# Designing a minibinder against guanine deaminase

Target, guanine deaminase: MMYMDIAADEAYKGIRNGEGGPFGAVIVRDGEMIGKGHNRVLADHDPTMHGEVAAIRDACKNIGSHDLSGCTLYTTAYPCPMCLSAAMWANISRIVYGCTAHDTAEIGFRDEDFYTALKNGMEIIPLECEQREDCLKVFEEYCKLKGKRY

Starting binder: MKTKAEIIRDLNELEDKLLKKYSAENLKKGADVWNEAGGKLYRELRKVEDVSLDEAVEIMASMTKRFVKRLKA

The two are predicted to dock like this:
């Protein structure tokens, strides 16, 4: 109750200041709120700054790590494919959402359309391969540097 | 209508009550009860005229952090 209420209040703060769409989120680890955020797409001129992405960035900054293993993401709306993938990259263990993807579609956001396109294997953006062997040399250097995997 | 000080007192009493029942061994259950009962007090705290939304959130974050730390102790 408290975590989602705070996520909703983040969303209200954002829309009342004209910062972005009506979306907010909180990251919780072992009961502790370690991050929060709201949609800042319009304020930051950043199409990726959804409420979930903002909260993940805030939590990671606060703990000094990219790894949110054991954390729960509370979000006011079902995450779009981008935000779901961001949570996966962060190793988030659980997502609790309020509004459905259909509720979000009812107010004119495209989250449901993106899921449909990905699920049905529809072509979204043309993909072309170029200079693969040259780009592989970057991977070789990372391996020589004993780069971490995440 | 409760004052800021009365709500903080209620939060302190809730914390003490839950620490008698919960510990690190059942931290998730204790945190879930705090989320629910503390959430009711957060809703009251947001109604206090001289408490901003940012201040209400900061109070809850600080008290939640203390509660979780004591659960783990």
């Amino acid at each position: 109750m408290m975590y989602m209420d705070i996520a909703a209040d983040e969303a209200y703060k954002g829309i009342r200041n004209g910062e972005g769409g009506p979306f907010g989120a909180v990251i919780v680890r072992d009961g502790e709120m370690i991050g929060k955020g709201h949609n800042r797409v319009l304020a930051d001129h950043d199409p990726t700054m959804h409420g979930e992405v903002a909260a993940i960035r805030d939590a990671c900054k606060n703990i000094g790590s990219h790894d949110l293993s054991g954390c729960t993401l509370y979000t006011t709306a079902y995450p779009c494919p981008m935000c779901l993938s961001a949570a996966m990259w962060a190793n988030i263990s659980r997502i609790v959402y309020g509004c459905t993807a259909h509720d979000t579609a009812e107010i004119g956001f495209r989250d449901e359309d993106f899921y449909t396109a990905l699920k049905n294997g529809m072509e979204i953006i043309p993909l072309e391969c170029e200079q693969r062997e040259d780009c592989l040399k970057v991977f070789e250097e990372y391996c020589k540097l004993k780069g971490k995997r995440y | 209508m409760k004052t800021k000080a009365e709500i903080i007192r209620d939060l302190n009493e809730l914390e003490d009550k839950l620490l008698k029942k919960y510990s690190a061994e059942n931290l998730k259950k204790g945190a879930d009860v705090w989320n629910e009962a503390g959430g009711k007090l957060y809703r009251e705290l947001r109604k206090v005229e001289d408490v901003s939304l940012d201040e209400a959130v900061e109070i809850m974050a600080s008290m939640t952090k203390r509660f979780v730390k004591r659960l783990k102790a």

All structures and binding outcomes here were predicted by computer, and none was measured.

## The start of the target chain

Round 1 made two mutations in the starting binder, the initial parent: Asn35→Gly and Ala61→Trp. Asn35, in binder helix 2, had hydrogen-bonded to the backbone of target Met1, Met2 and Tyr3, while Ala61, in helix 3, had only grazed target Met33. The variant ranked about level with the parent and was not kept. Gly35 retained just a backbone hydrogen bond to Met2, whereas Trp61 spread over the target strand from Met33 to Lys36. The gain may have offset the loss.

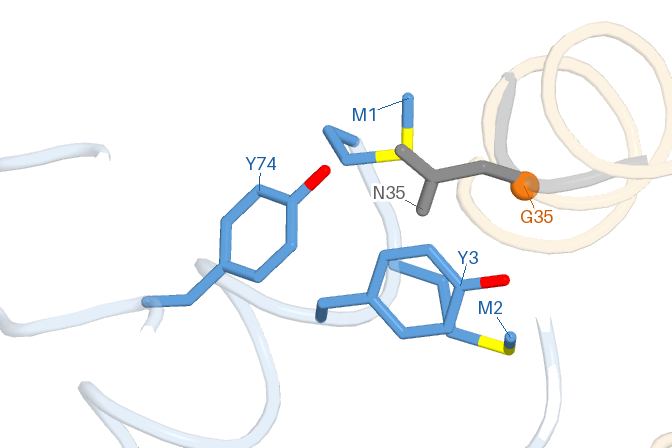
Asn35→Gly beside target Met1, Met2, Tyr3 and Tyr74, with the old side chain gray, the new one orange and target residues blue. Throughout, dashed lines are the polar contacts of just the one model drawn; the text follows the consensus of the predictions, so the two can differ.

Round 2 combined Asn35→Gly with Arg46→His and Leu53→Ala. Arg46 had formed a salt bridge with target Asp9, and Leu53 had rested against the same residue. This design ranked far worse. His46 offered Asp9 a hydrogen bond in place of the salt bridge, Ala53 lost steady contact, and Gly35 again kept only its backbone bond. Weakening two sites without compensation probably explained the drop.

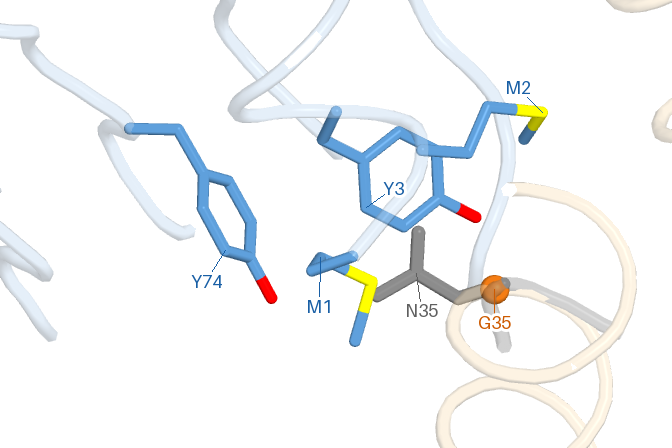
Asn35→Gly near target Met1, Met2, Tyr3 and Tyr74.

Round 3 paired Asn35→Asp, at the same backbone-binding site, with Val57→Phe in helix 3, where valine had touched target Ile6 and Lys36. The pair ranked better and became the parent. Asp35 preserved the hydrogen bonds and added contact with Met1, while Phe57 also reached target Met33. A carboxylate suits the exposed backbone NH groups at the start of a helix, and a ring can cover more hydrophobic surface than valine. Either mutation, or both, could have helped.

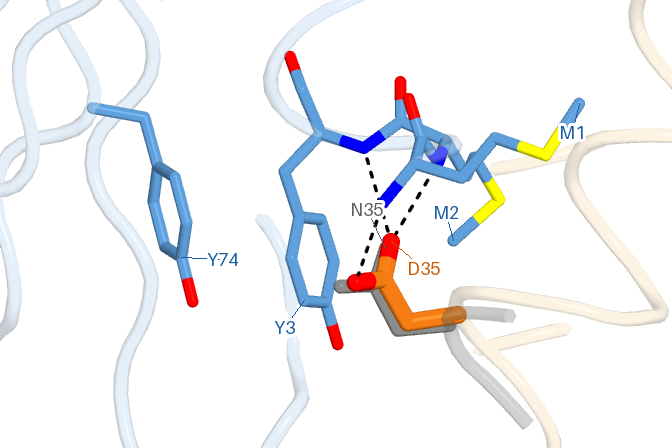
Asn35→Asp with target Met1, Met2, Tyr3 and Tyr74.

## The target helix and the Asp30 loop

Round 4 introduced Ala31→Phe and Asp54→Thr. Binder Ala31 had lightly brushed target Tyr3 and Gly31, and Asp54 had made a salt bridge with target Lys13. The result ranked far worse. Phe31 lay against target Asp30 and Gly31, but Thr54 scarcely reached Lys13, and binder Leu27 and Lys40 lost their contacts. The missing charge pair was a plausible cause, though neither mutation was tested alone.

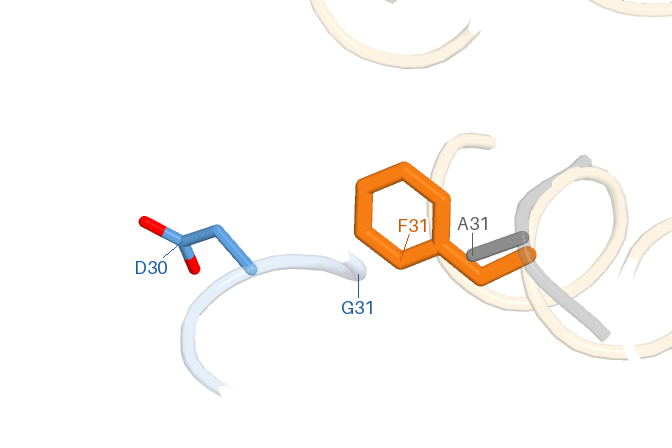
Ala31→Phe next to target Asp30 and Gly31.

In round 5, Asp54→Pro and Phe57→Lys replaced the partner of target Lys13 and the ring touching target Ile6, Met33 and Lys36. The variant ranked far worse, and no reliable binding arrangement was predicted. Proline could not form the salt bridge and may have disturbed helix 3, while lysine would have brought positive charge to a largely hydrophobic patch beside Lys36.

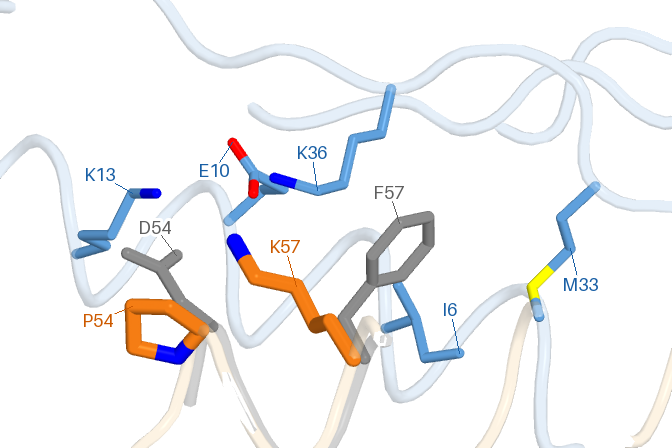
Phe57→Lys and Asp54→Pro, overlaid on the parent's pose, with target Ile6, Glu10, Lys13, Met33 and Lys36.

Round 6 tested Arg46→Lys alone, at the helix 2 salt bridge to target Asp9. It ranked better and was carried forward. Lys46 kept the bridge and also nestled against Asp9. The slimmer side chain may have fitted this spot more closely while supplying the same charge.

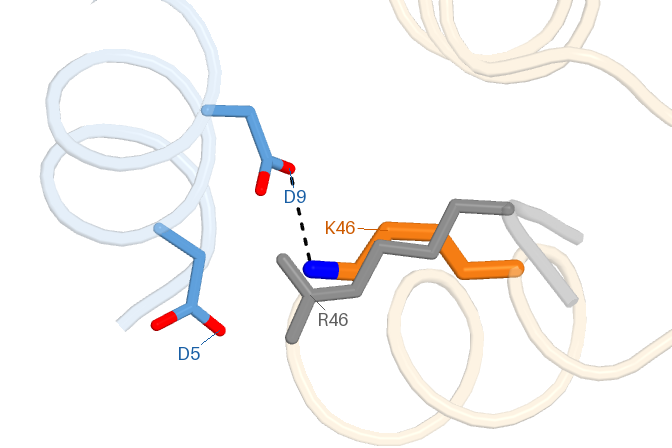
Arg46→Lys facing target Asp5 and Asp9.

Round 7 made the single mutation Val68→Ala in helix 3, where valine had lain against the target loop at Asp30 and Gly31. The design ranked far worse, and its position on the target became uncertain. Since glycine has no side chain, valine may have filled a shallow space over the loop that alanine left open.

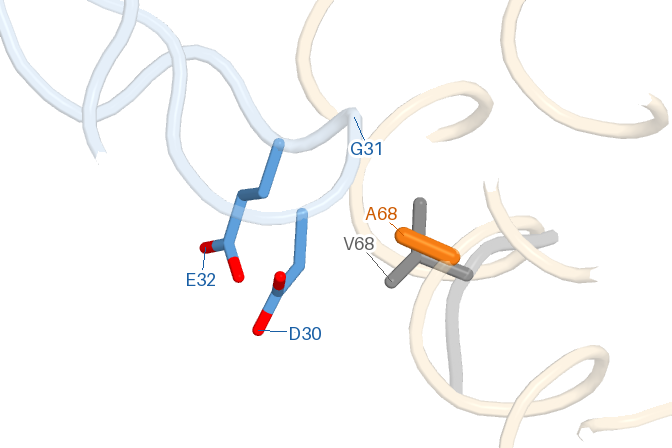
Val68→Ala, superimposed on the parent's pose, near target Asp30, Gly31 and Glu32.

Round 8 brought together Glu36→Met, Lys40→Met and Val68→Glu. Binder Glu36 and Lys40 had both touched target Met1, and Val68 had covered the Asp30 loop. This combination ranked far worse and yielded no dependable model of the complex. Glu68 would have placed negative charge near target Asp30 and Glu32, a likely source of repulsion, but the methionines could also have contributed.

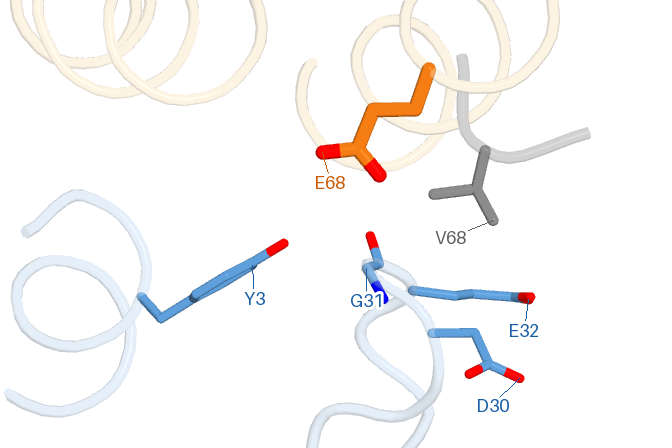
Val68→Glu among target Tyr3, Asp30, Gly31 and Glu32.

Round 9 tried Lys46→Arg, Asp50→Glu and Phe57→Val. Lys46 had paired with target Asp9, Phe57 had touched target Ile6, Met33 and Lys36, and Asp50, in a binder loop, had made no lasting contact. Against the parent, it ranked far worse. Arg46 still bridged to Asp9 and Glu50 stayed clear of the target, but Val57 no longer reached Met33. Undoing the lysine probably cost something, given round 6, and losing the ring may have added to that.

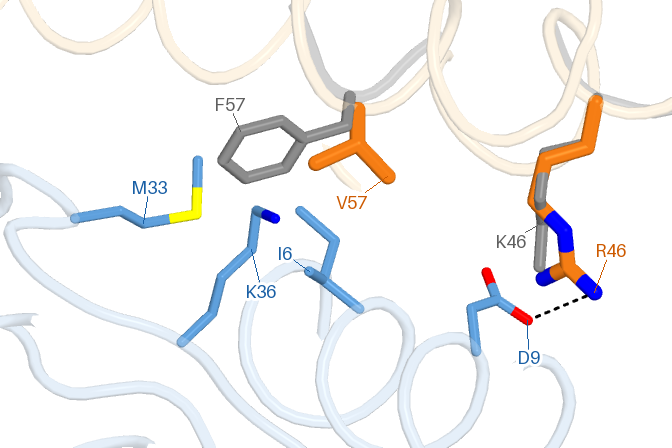
Phe57→Val and Lys46→Arg with target Ile6, Asp9, Met33 and Lys36.

## Around target Met1 and Met2

Round 10 changed only Met60→Phe, at a helix 3 position that had leaned on target Met2. The mutant ranked far worse. Phe60 still touched Met2, so the contacts did not explain the result. Perhaps a rigid ring fitted less well than flexible methionine.

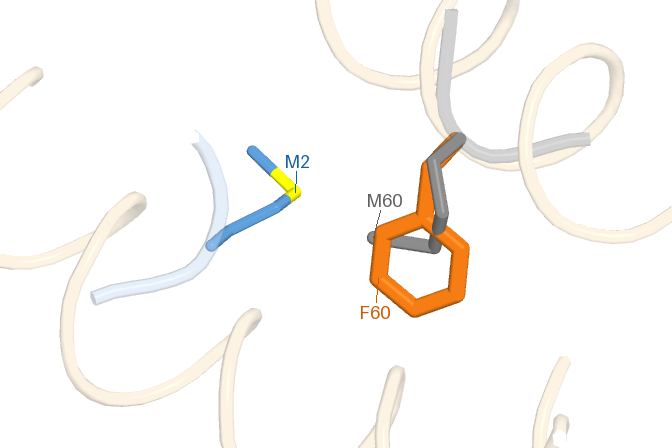
Met60→Phe against target Met2.

Round 11 shortened a binder side chain that had touched target Met1, through Glu36→Asp. The ranking hardly moved, and the parent stayed. Asp36 made only glancing contact with Met1, suggesting that this interaction contributed little.

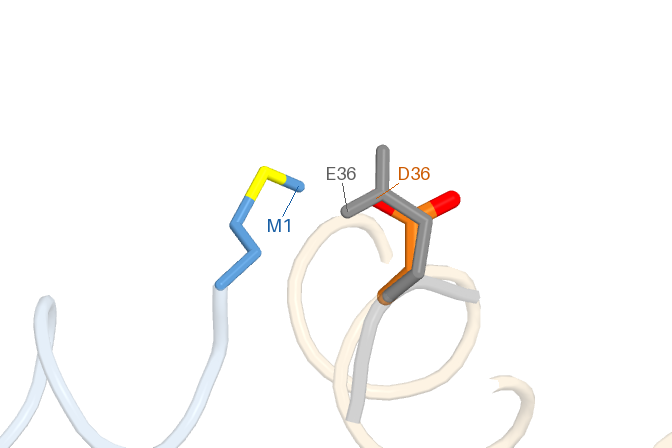
Glu36→Asp beside target Met1.

Round 12 combined Asp35→Ser, Arg43→Met and Lys46→Glu. Asp35 had bonded to the target's opening backbone, Arg43 had touched target Met1 and bridged to Asp5, and Lys46 had bridged to Asp9. The variant ranked far worse and could not be placed with confidence. It had given up both positive charges facing these aspartates and put a like charge opposite Asp9, which probably undermined the interface whatever serine did.

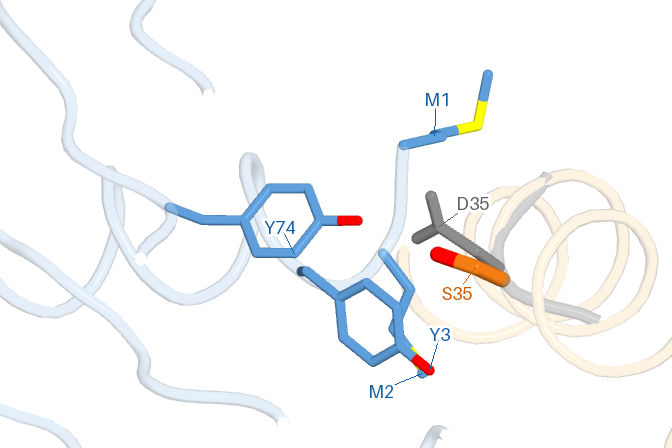
Asp35→Ser, laid over the parent's pose, with target Met1, Met2, Tyr3 and Tyr74.

Round 13 made Tyr42→Asn, Arg43→Leu and Val68→Ile. Binder Tyr42 had lain along target Asp5 and Ile6 and hydrogen-bonded to Asp9. Arg43 had paired with Asp5, and Val68 had met the Asp30 loop. These mutations ranked far worse, leaving the binding geometry unresolved. Losing the ring and the charge seemed the likelier cause, although even isoleucine's extra bulk might have mattered.

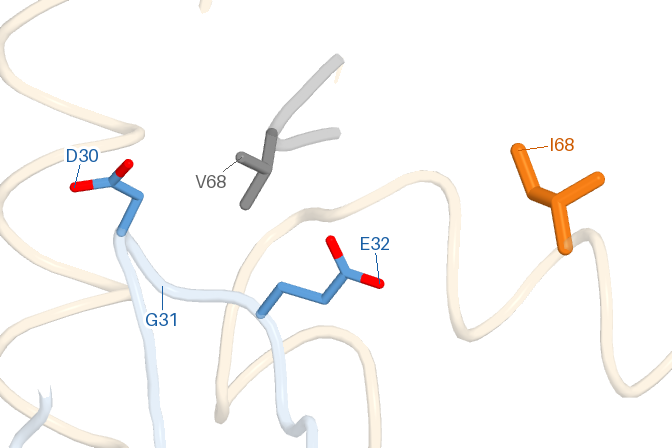
Val68→Ile, shown on the parent's pose, near target Asp30, Gly31 and Glu32.

Round 14 isolated Asp35→Gln, replacing the binder's hydrogen-bond partner for target Met1, Met2 and Tyr3. It ranked worse. Gln35 still touched Met2 and Tyr3 but hydrogen-bonded only to the Met1 backbone. The longer, neutral side chain apparently matched this turn of backbone less well.

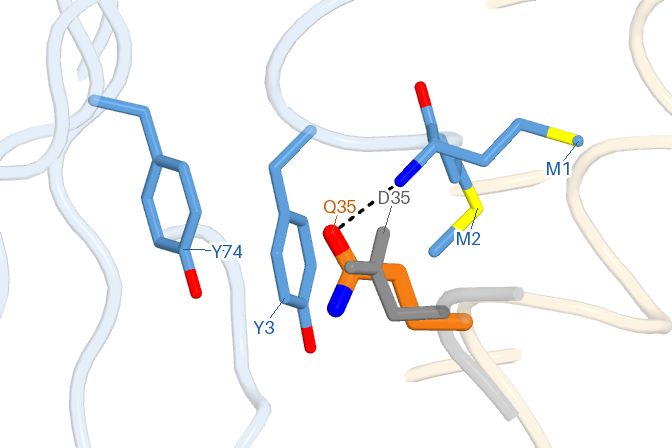
Asp35→Gln with target Met1, Met2, Tyr3 and Tyr74.

## The Asp30 loop and the charged contacts

Round 15 introduced Ala31→Tyr, Val33→Ala and Lys72→Arg. Binder Ala31 had just skimmed target Tyr3 and Gly31, Val33 had made no steady contact, and Lys72 had formed a salt bridge with target Asp30. The design ranked better and took over as parent. Tyr31 covered target Asp30 and Gly31 and hydrogen-bonded to the Asp30 backbone. Arg72 touched Asp30 without the salt bridge, Ala33 remained off the interface, and binder Leu27 lost contact. Tyrosine's hydrogen bond, which phenylalanine had not made in round 4, may have helped, but the accompanying mutations prevented a clean comparison.

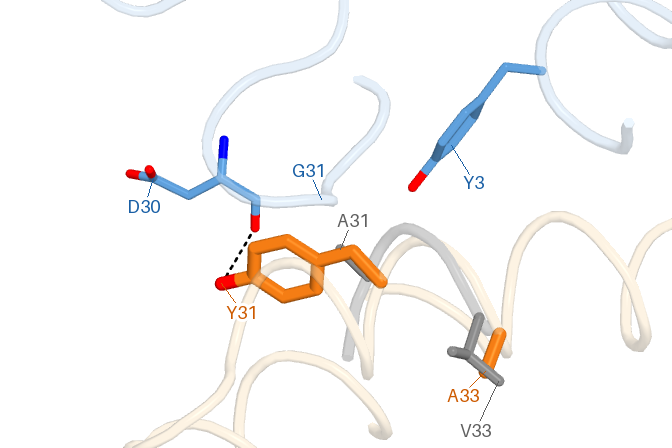
Ala31→Tyr and Val33→Ala near target Tyr3, Asp30 and Gly31.

Round 16 applied Arg43→Pro, Lys46→Leu and Asp54→His to the binder residues that had formed salt bridges with target Asp5, Asp9 and Lys13, respectively. It ranked far worse, with no convincing placement on the target. Charge pairing along the target helix was presumably lost, and proline may also have distorted binder helix 2.

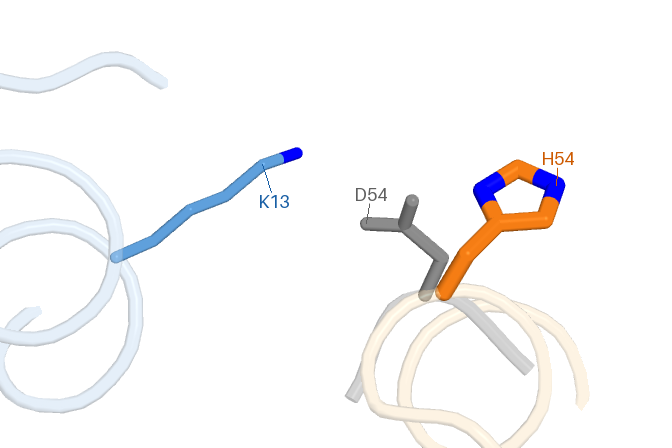
Asp54→His, overlaid on the parent's pose, opposite target Lys13.

## The design as a whole

The best design came from round 15. It carried Ala31→Tyr, Val33→Ala, Asn35→Asp, Arg46→Lys, Val57→Phe and Lys72→Arg, ranked far better than the start, and had a confidently predicted interface.

Its sequence: MKTKAEIIRDLNELEDKLLKKYSAENLKKGYDAWDEAGGKLYRELKKVEDVSLDEAFEIMASMTKRFVKRLRA

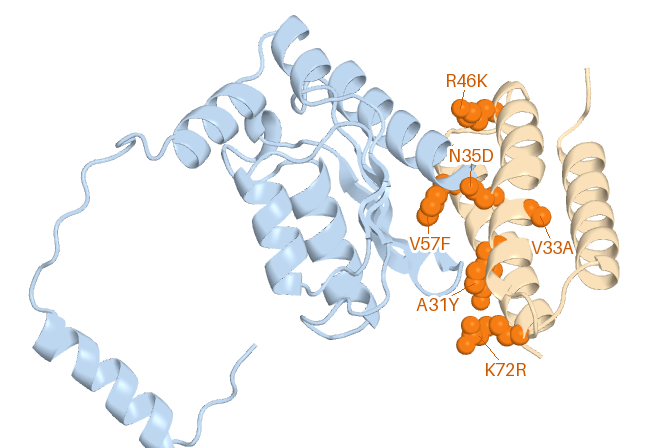
The final complex, with the target pale blue, the binder pale orange and side chains that differ from the start as orange spheres.

## What the target asked of a binder

The predictions favored complementary charges along the target helix: binder Arg43 opposite Asp5, Lys46 opposite Asp9 and Asp54 opposite Lys13, with binder Tyr42 lying alongside and hydrogen-bonding to Asp9. Lysine beat arginine at position 46 in a direct comparison. Every variant that removed one of these charges ranked far worse, though always with other mutations present.

At the start of the target chain, they favored a short hydrogen-bond acceptor at binder position 35, with aspartate ahead of glutamine, and flexible Met60 against target Met2. Position 36 tolerated shortening. Binder Phe57 suited the patch around target Ile6 and Met33, while the Asp30 loop was best served by binder Val68 and, less certainly, Tyr31.

The single mutations argued against alanine at 68, phenylalanine at 60 and glutamine at 35. The combined ones suggested avoiding prolines in the contacting helices, positive charge at 57, and acidic side chains at 46 or 68, where the target was already negative.